Reshaping a nanobody against a bacterial sulfur carrier

The target is the sulfur carrier subunit of a bacterial molybdopterin synthase, a small protein that supplies sulfur for making the molybdenum cofactor.

Target sequence: MFNVTVEYFASLREQSGVDQEQVQVRARNYLELYRELQSKHGFDLDAAHVQVAVNDEFTLMSHPVQEGVRVVFIPPIAGG

Starting binder, a 112-residue nanobody: EVQLVESGGGLVQAGGSLRLSCVASGIITDMHMAAWYRQPPGNERDWVATIVAKLTMYADSVKGRFTVSRDNAKNTLYLQMNSLEPEDTATYYCWDDDRKIWGQGTLVTVSS

The predicted pose of the binder on its target:
């Protein structure tokens, strides 16, 4: 059980309806976290197209979730 | 209402440097996700760099030579371009992903 803050940008922000949220999750890694939030919010993007950063550092989706971290899921940028 | 205005372009010799600015006019609460693109003459617009939260990302062709940064107090996005090459010649555009708007562009010409 982890308490994390998740920030959303671009299509993820649009589809979640929020800029950020604090969540309590049992996800073991950031891939599981993304998929849980994807189910909750209805995100269209597959995890393979999303990058994750934790406390301002890019990390692997396979990295274990840590208590109290700030997580950013970064979708591809749309230009035009 | 909100407009992006790029500046800092010009003619520079290969190996030189330029600093581009993108100023957001109007009342800006924030630019959460923003980028620089460039359009070489006769070509499509290519991604150059993105800033999102405190993270930066770069196209391979500019990595190590270009730096994107943001000054929130001035509502300004910057692109520092070093070690310029003729292949960097393009019109450079600022993109605000939150508002889905482009700036009008600033021309950079790198002579050999």
């Amino acid at each position: 059980m982890f308490n994390v803050t998740v920030e959303y940008f671009a299509s993820l922000r649009e589809q979640s309806g929020v800029d950020q949220e604090q969540v309590q999750v049992r996800a073991r890694n950031y891939l599981e976290l993304y998929r849980e939030l994807q189910s909750k919010h209805g995100f269209d993007l597959d995890a393979a197209h999303v990058q994750v950063a934790v406390n301002d550092e890019f990390t692997l989706m396979s990295h274990p979730v840590q208590e109290g971290v700030r997580v950013v899921f970064i979708p591809p940028i749309a230009g035009g | 209402e909100v407009q992006l205005v790029e500046s800092g372009g010009g003619l520079v010799q290969a190996g030189g440097s330029l600093r581009l600015s993108c100023v957001a006019s109007g009342i800006i609460t924030d630019m959460h996700m923003a980028a620089w693109y460039r359009q070489p003459p006769g070509n499509e617009r290519d991604w150059v760099a993105t800033i999102v939260a405190k993270l930066t990302m770069y196209a391979d062709s500019v990595k190590g030579r270009f730096t994107v940064s943001r000054d929130n107090a001035k509502n300004t996005l910057y692109l520092q371009m070093n070690s310029l090459e003729p292949e960097d010649t393009a019109t450079y555009y600022c993109w605000d992903d939150d508002r889905k708007i482009w700036g009008q562009g600033t021309l950079v010409t790198v002579s050999s």

The site takes in target strand residues E7, Q51, A53, V72 and I74, helix residues R13 and E14, and loop residues F9, A10, D19, D56 and F58, along with P75, P76, I77 and G79 in the C-terminal tail. Numbering runs sequentially along each chain, without an antibody scheme.

All structures and outcomes here are predictions from a structural model, unverified by experiment. Each mutant is built on the running best, initially the starting binder, and every substitution is in the binder.

Q: Would T50S in CDR2 and D98E in CDR3 leave the binder binding any differently from the running best?

A: Yes, more weakly, the model predicts. S50 grazes target I77 as threonine did, and the longer E98 keeps the salt bridge to target R13. Binder W95 loses target I77 while binder M33 gains target P75, but these shifts do not clearly explain the decline.

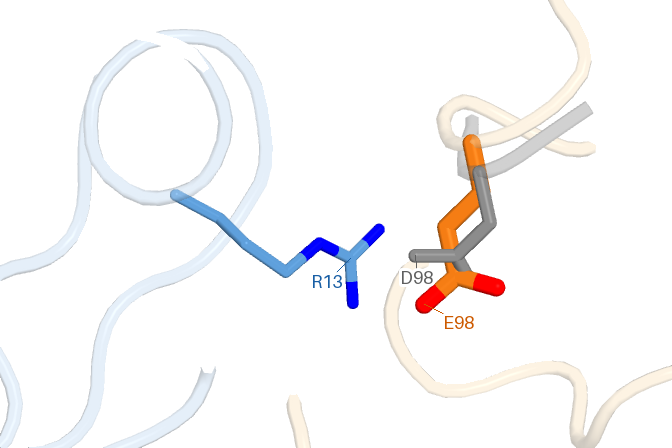
D98E beside target R13, with the old side chain gray, the new one orange and target residues blue. Only one of the repeated predictions is pictured each time, with dashes for its possible hydrogen bonds; the text goes by what most predictions agree on, which may be fewer bonds.

Q: Does the mutant with T29I and M31K, both in CDR1, bind more tightly than the running best?

A: Yes, it is predicted to bind more tightly and becomes the running best. Neither old residue holds a steady contact, nor does I29, while K31 brushes target F9 and R13. Binder M33 gains target A10 and P75, binder L55 gains target E57, and binder H32 leaves target F9. The benefit may be indirect.

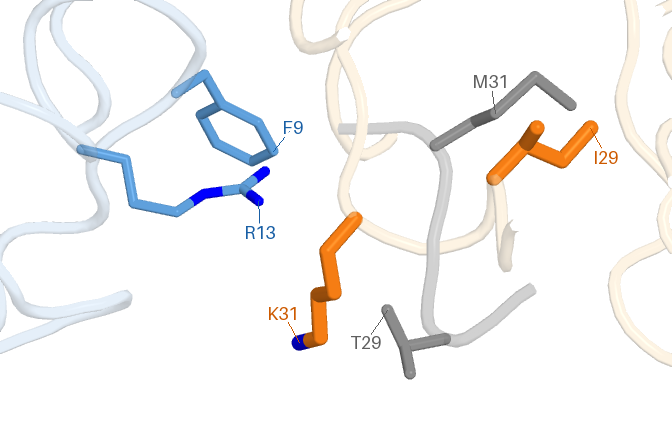
M31K and T29I with target F9 and R13, the old binder laid onto the new pose.

Q: Do K54Y in CDR2 and K100F in CDR3 undermine what the running best does well?

A: Yes, predicted binding weakens. Y54 lies against target D56 as lysine did, and position 100 goes from skimming target A78 to packing on target A10 and E14. Both substitutions remove a positive charge near an acidic residue, which may outweigh the added packing.

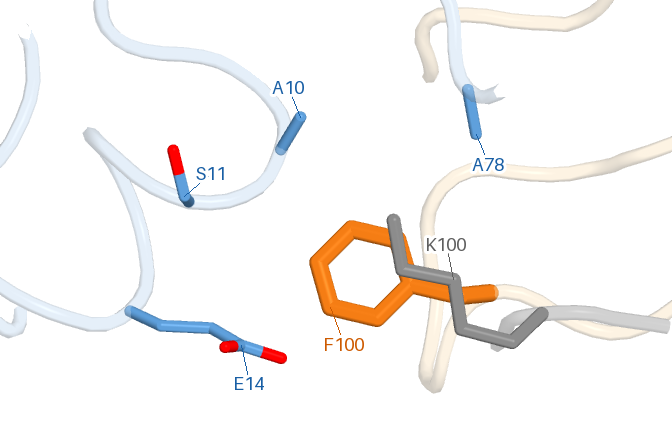
K100F with target A10, S11, E14 and A78.

Q: Is binding preserved, improved or reduced following D30S and A34L in or beside CDR1?

A: Improved, by prediction, so both are carried forward. S30 lightly touches target F9 where aspartate had no steady contact, and L34 gives up alanine's faint contact with target I77. Between them, binder H32 gains a hydrogen bond to target R13, so the pair may help by repositioning the loop.

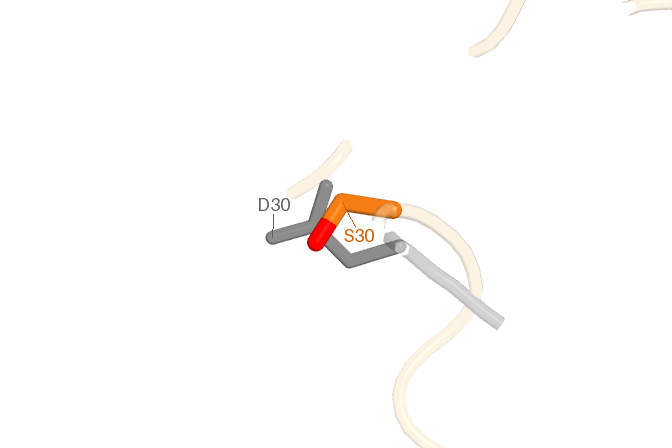
D30S, with no target residue close enough to be drawn.

Q: Would swapping the running best for the CDR2 mutant with T50N and A53I improve our hit?

A: No, it is a large predicted setback. N50 still rests on target I77, and I53 adds target V72 to alanine's contact with target F9. Binder K54 gains a salt bridge to target D56, but binder H32 loses its bond to target R13. A branched side chain at position 53 may push the binder out of place.

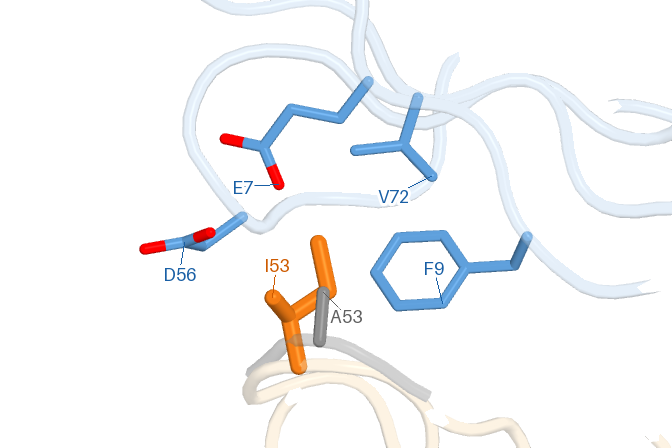
A53I with target E7, F9, D56 and V72.

Q: Would A53L and L55Y in CDR2 change how the binder binds?

A: Yes, it is expected to bind far more weakly. L53 stays on target F9. Like leucine, Y55 packs on target A53, D56 and F58; it also trades target E57 for I74 and hydrogen bonds to D56. Yet binder H32 again loses target R13, suggesting that added bulk here disturbs the fit elsewhere.

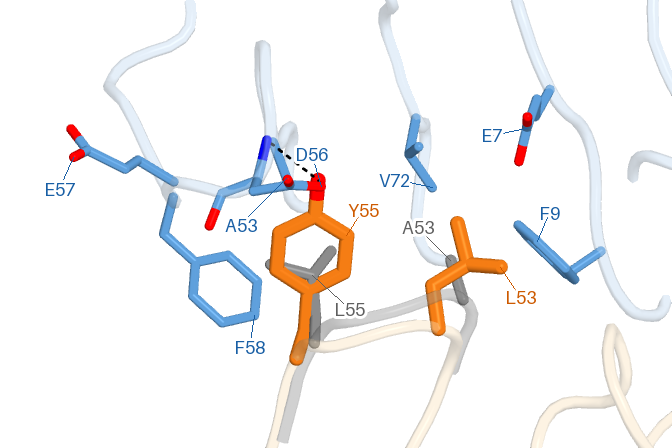
L55Y and A53L with target E7, F9, A53, D56, E57, F58 and V72.

Q: Does the mutant with S30E in CDR1 and L55I in CDR2 bind more tightly?

A: No, computed binding is essentially unchanged, and the running best stays. E30 grazes target F9 just as serine does. I55 keeps leucine's contacts with target A53, D56 and F58 and exchanges target E57 for I74, as one might expect of a hydrophobic isomer.

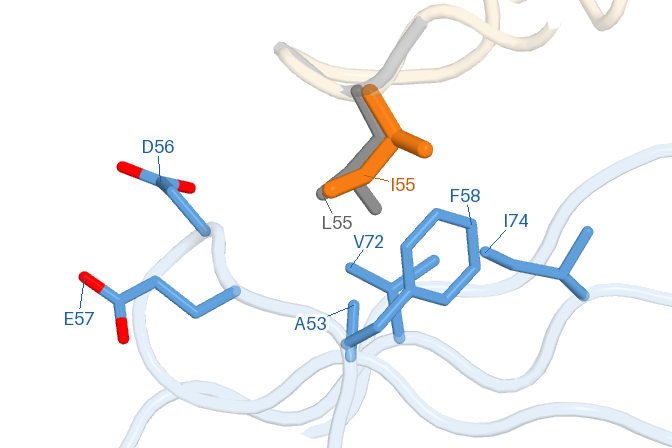
L55I with target A53, D56, E57, F58, V72 and I74.

Q: Do L55V in CDR2 and D97Y in CDR3 undermine the running best?

A: No, they are predicted to build on it, and both are kept. The smaller V55 retains only target D56 and F58. Y97 packs on target I77 as aspartate did, but hydrogen bonds to the backbone of I77 instead of A78. Binder Y37 also bonds to that backbone, and binder W47 and M57 close on I77 as binder M33 leaves it. A better enclosed tail may explain the gain, though neither substitution is tested alone.

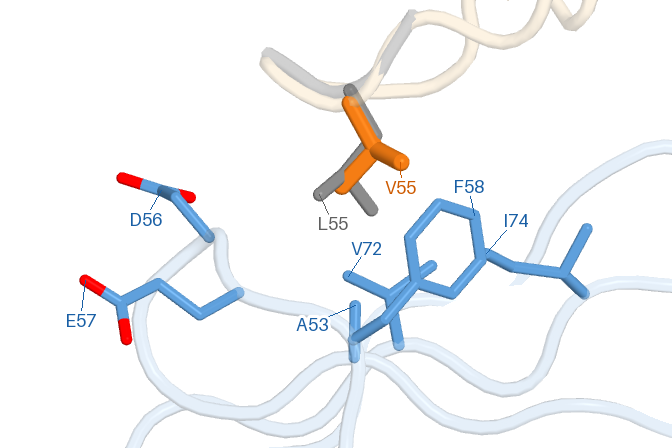
L55V with target A53, D56, E57, F58, V72 and I74.

Q: Is binding preserved, improved or reduced following S30E in CDR1 and R99S in CDR3?

A: Preserved, according to the model, and the running best stands. Position 30 still only brushes target F9, and position 99 has no steady contact before or after. Both seem peripheral enough to tolerate these changes in charge.

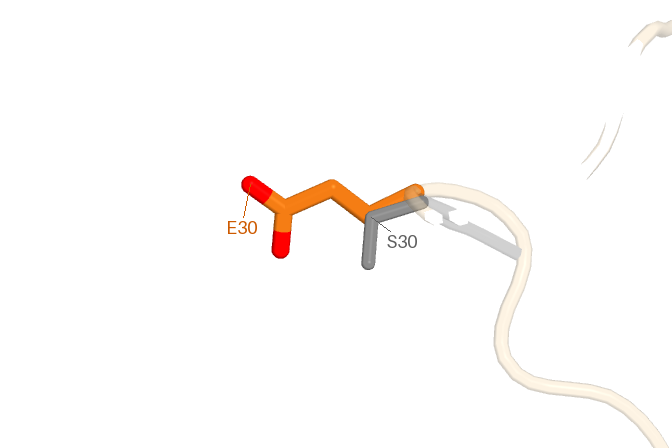
S30E, with no target residue near enough to be drawn.

Q: Would taking V55K and M57V in CDR2 improve our hit?

A: No, the prediction is a setback. K55 still meets target D56 and F58, without forming a salt bridge, and the shorter V57 still meets target F58 and I77. However, binder Y37 loses its bond to the target's tail, and binder K54 comes close to target R70, where like charges may repel.

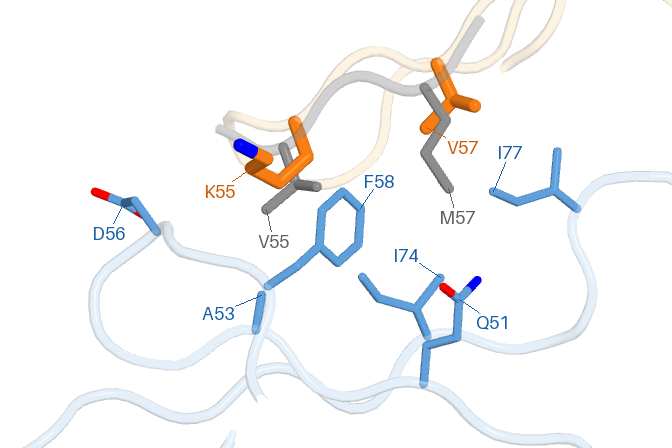
V55K and M57V with target Q51, A53, D56, F58, I74 and I77.

Q: Would K31V in CDR1 and Y97F in CDR3 make any difference to binding?

A: Yes, modelled binding is weaker. In the running best, K31 now forms a salt bridge with target D19; V31 offers only a backbone hydrogen bond to target R13. F97 still packs on target I77 but, lacking the hydroxyl, makes no bond to its backbone. Either loss could be responsible.

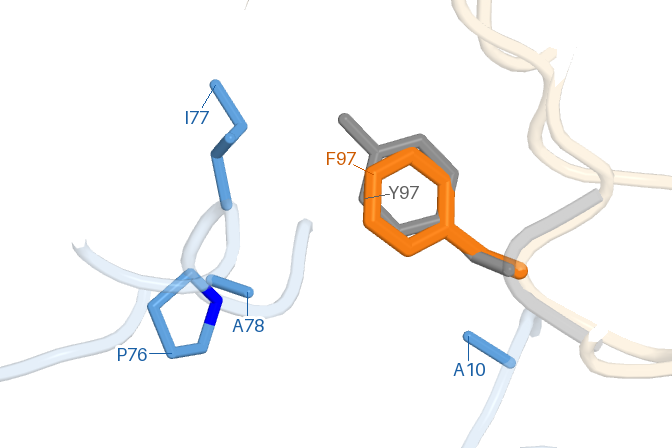
Y97F with target A10, P76, I77 and A78.

Q: Does the mutant with K31M and Y97D, restoring the starting residues in CDR1 and CDR3, bind more tightly?

A: No, predicted binding is much weaker. M31 packs on target D19 and bonds to target R13 through backbone, but has no charge for a salt bridge. D97 bonds to the target backbone at A78 instead of I77, and binder Y37, W47 and M57 all release I77. This fits the idea that tyrosine organizes the contacts around the tail.

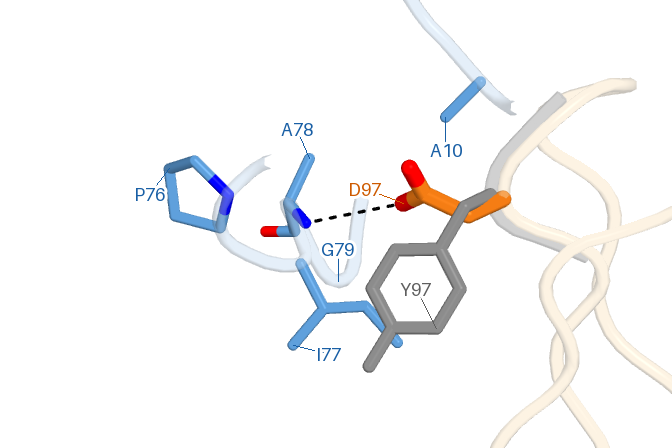
Y97D with target A10, P76, I77, A78 and G79.

Q: Do K31Y in CDR1 and V55H in CDR2 undermine the running best?

A: Yes, severely, in the prediction. Y31 replaces the salt bridge with glancing contacts on target F9, R13 and D19. H55 adds target A53 and E57 to valine's contacts and bonds to the backbone of target D56. These additions apparently cannot offset the lost charge pair, or the ring itself fits poorly.

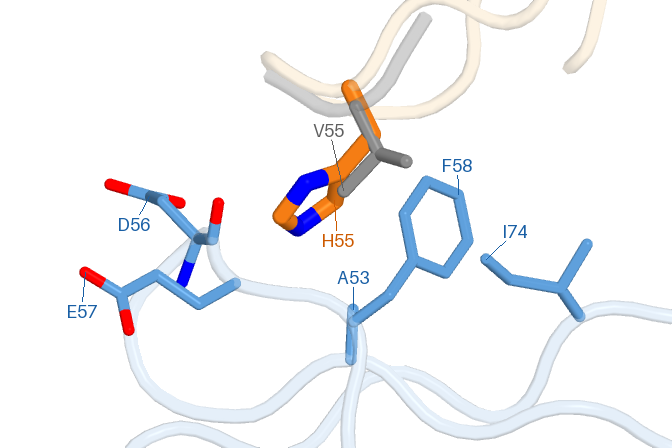
V55H with target A53, D56, E57, F58 and I74.

Q: Is binding preserved, improved or reduced following T50I and A53S in CDR2?

A: Reduced, the model says. I50 packs on target I77 as threonine does, while S53 keeps target F9 and adds a hydrogen bond to target E7. The contacts do not explain the loss, although burying a hydroxyl beside an aromatic ring can cost more than its bond repays.

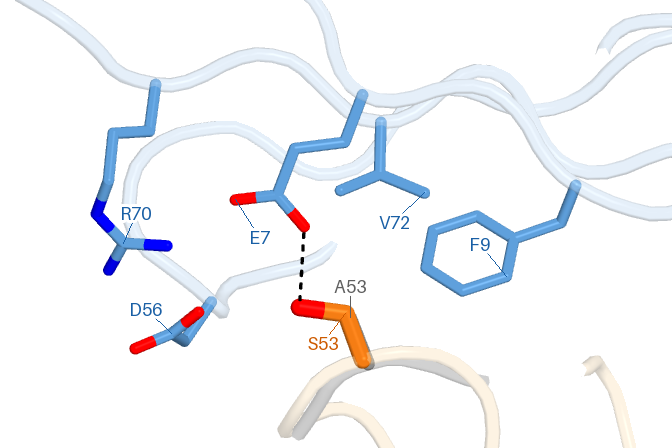
A53S with target E7, F9, D56, R70 and V72.

Q: Would adopting H32K in CDR1 and D98Y in CDR3 improve our hit?

A: No, it is a major predicted setback. K32 replaces the hydrogen bond to target R13 with a nearby like charge. Y98 packs on target A10, R13 and E14 but forfeits aspartate's salt bridge to R13 and its bond to the A10 backbone. Binder K31 also loses target D19. Most likely, the arginine is poorly served once both its polar partners go.

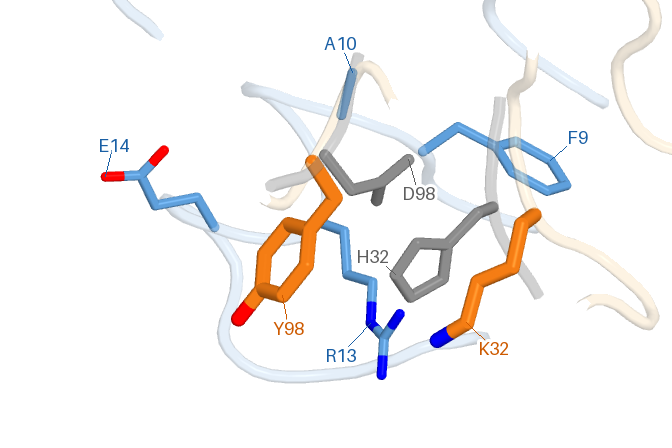
D98Y and H32K with target F9, A10, R13 and E14.

Q: Would H32V in CDR1 and Y97N in CDR3 alter binding?

A: Yes, it is expected to weaken. V32 cannot make histidine's bond to target R13 and only skims target F9. N97 stays on target I77 but shifts its backbone bond to target A78, and binder Y37 loses its own bond to I77. New packing around that isoleucine seems insufficient compensation.

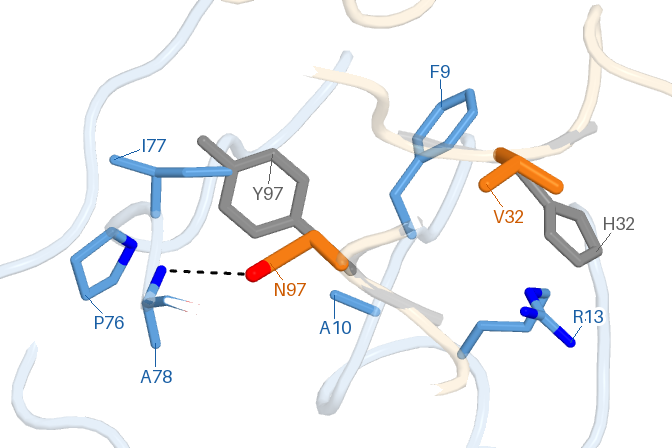
Y97N and H32V with target F9, A10, R13, P76, I77 and A78.

Q: Does the mutant with V55I in CDR2 and Y97W in CDR3 bind more tightly?

A: No, computed binding is weaker. I55 adds target A53, E57 and I74 to valine's contacts, and W97 spreads along the target's tail from I77 to G80 but loses tyrosine's backbone bond. Since isoleucine at 55 was tolerated earlier, tryptophan is the likelier cause.

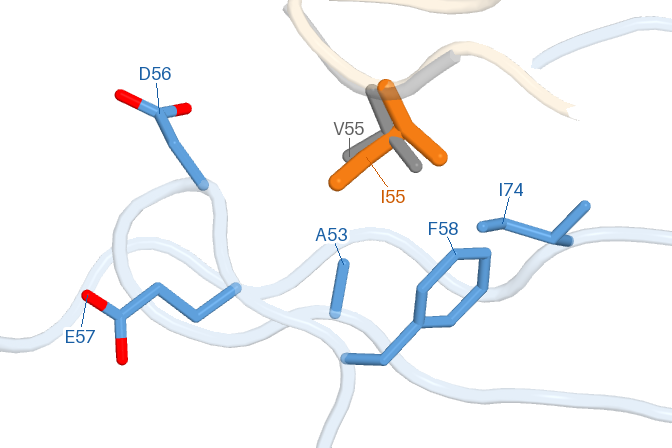
V55I with target A53, D56, E57, F58 and I74.

Q: Do Y97M and D98Y in CDR3 undermine the running best?

A: Yes, the predicted loss is large. M97 keeps the packing on target I77 without the hydrogen bond, and Y98 again trades polar bonds with target A10 and R13 for packing. A new salt bridge from binder K100 to target E14 does not appear to make up for them.

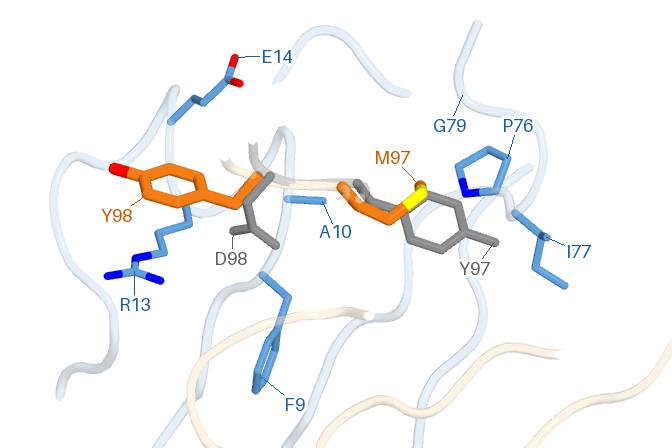
D98Y and Y97M with target F9, A10, R13, E14, P76, I77 and G79.

Q: Is binding preserved, improved or reduced following A53Y in CDR2 and Y97R in CDR3?

A: Sharply reduced, by prediction. Y53 reaches beyond target F9 to V72 and D56, hydrogen bonding to the latter. R97 adds target A10 and P76, moving its backbone bond from I77 to P76. Meanwhile binder K31, H32 and Y37 lose their bonds to target D19, R13 and I77, respectively. The long side chains probably displace the binder.

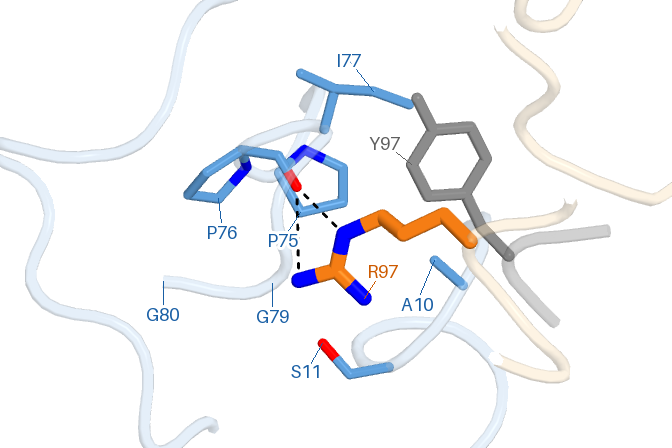
Y97R with target A10, S11, P75, P76, I77, G79 and G80.

The best design overall carries T29I, D30S, M31K, A34L, L55V and D97Y. It is predicted to bind far better than the starting binder, with a confidently modelled interface.

Final sequence: EVQLVESGGGLVQAGGSLRLSCVASGIIISKHMLAWYRQPPGNERDWVATIVAKVTMYADSVKGRFTVSRDNAKNTLYLQMNSLEPEDTATYYCWDYDRKIWGQGTLVTVSS

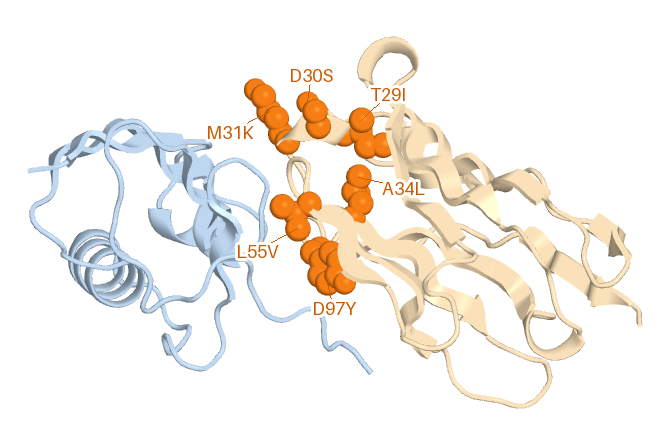
The whole final complex, with the target pale blue, the binder pale orange and side chains that differ from the start as orange spheres.

What does this target want? Because the substitutions come in pairs, the preferences at single positions remain inferences. The predictions favor enclosing target I77 with binder W47, T50, M57 and Y97, while Y37 and Y97 hydrogen bond to its backbone. Tyrosine at 97 supplies both a ring and a hydroxyl, and every mutant replacing it fares worse.

They also favor matched polar partners: binder K31 for target D19, binder H32 and the short, acidic D98 for target R13, and D98 again for the backbone of target A10. In CDR2 they favor compact hydrophobic side chains, with binder V52 and A53 on target F9 and binder V55 against target D56 and F58. Binder positions 30 and 99 look more forgiving.

The predictions argue against bulk at binder position 53, rings at 55 or 98, a positive charge at 32, and giving up an established polar bond merely to touch more of the target.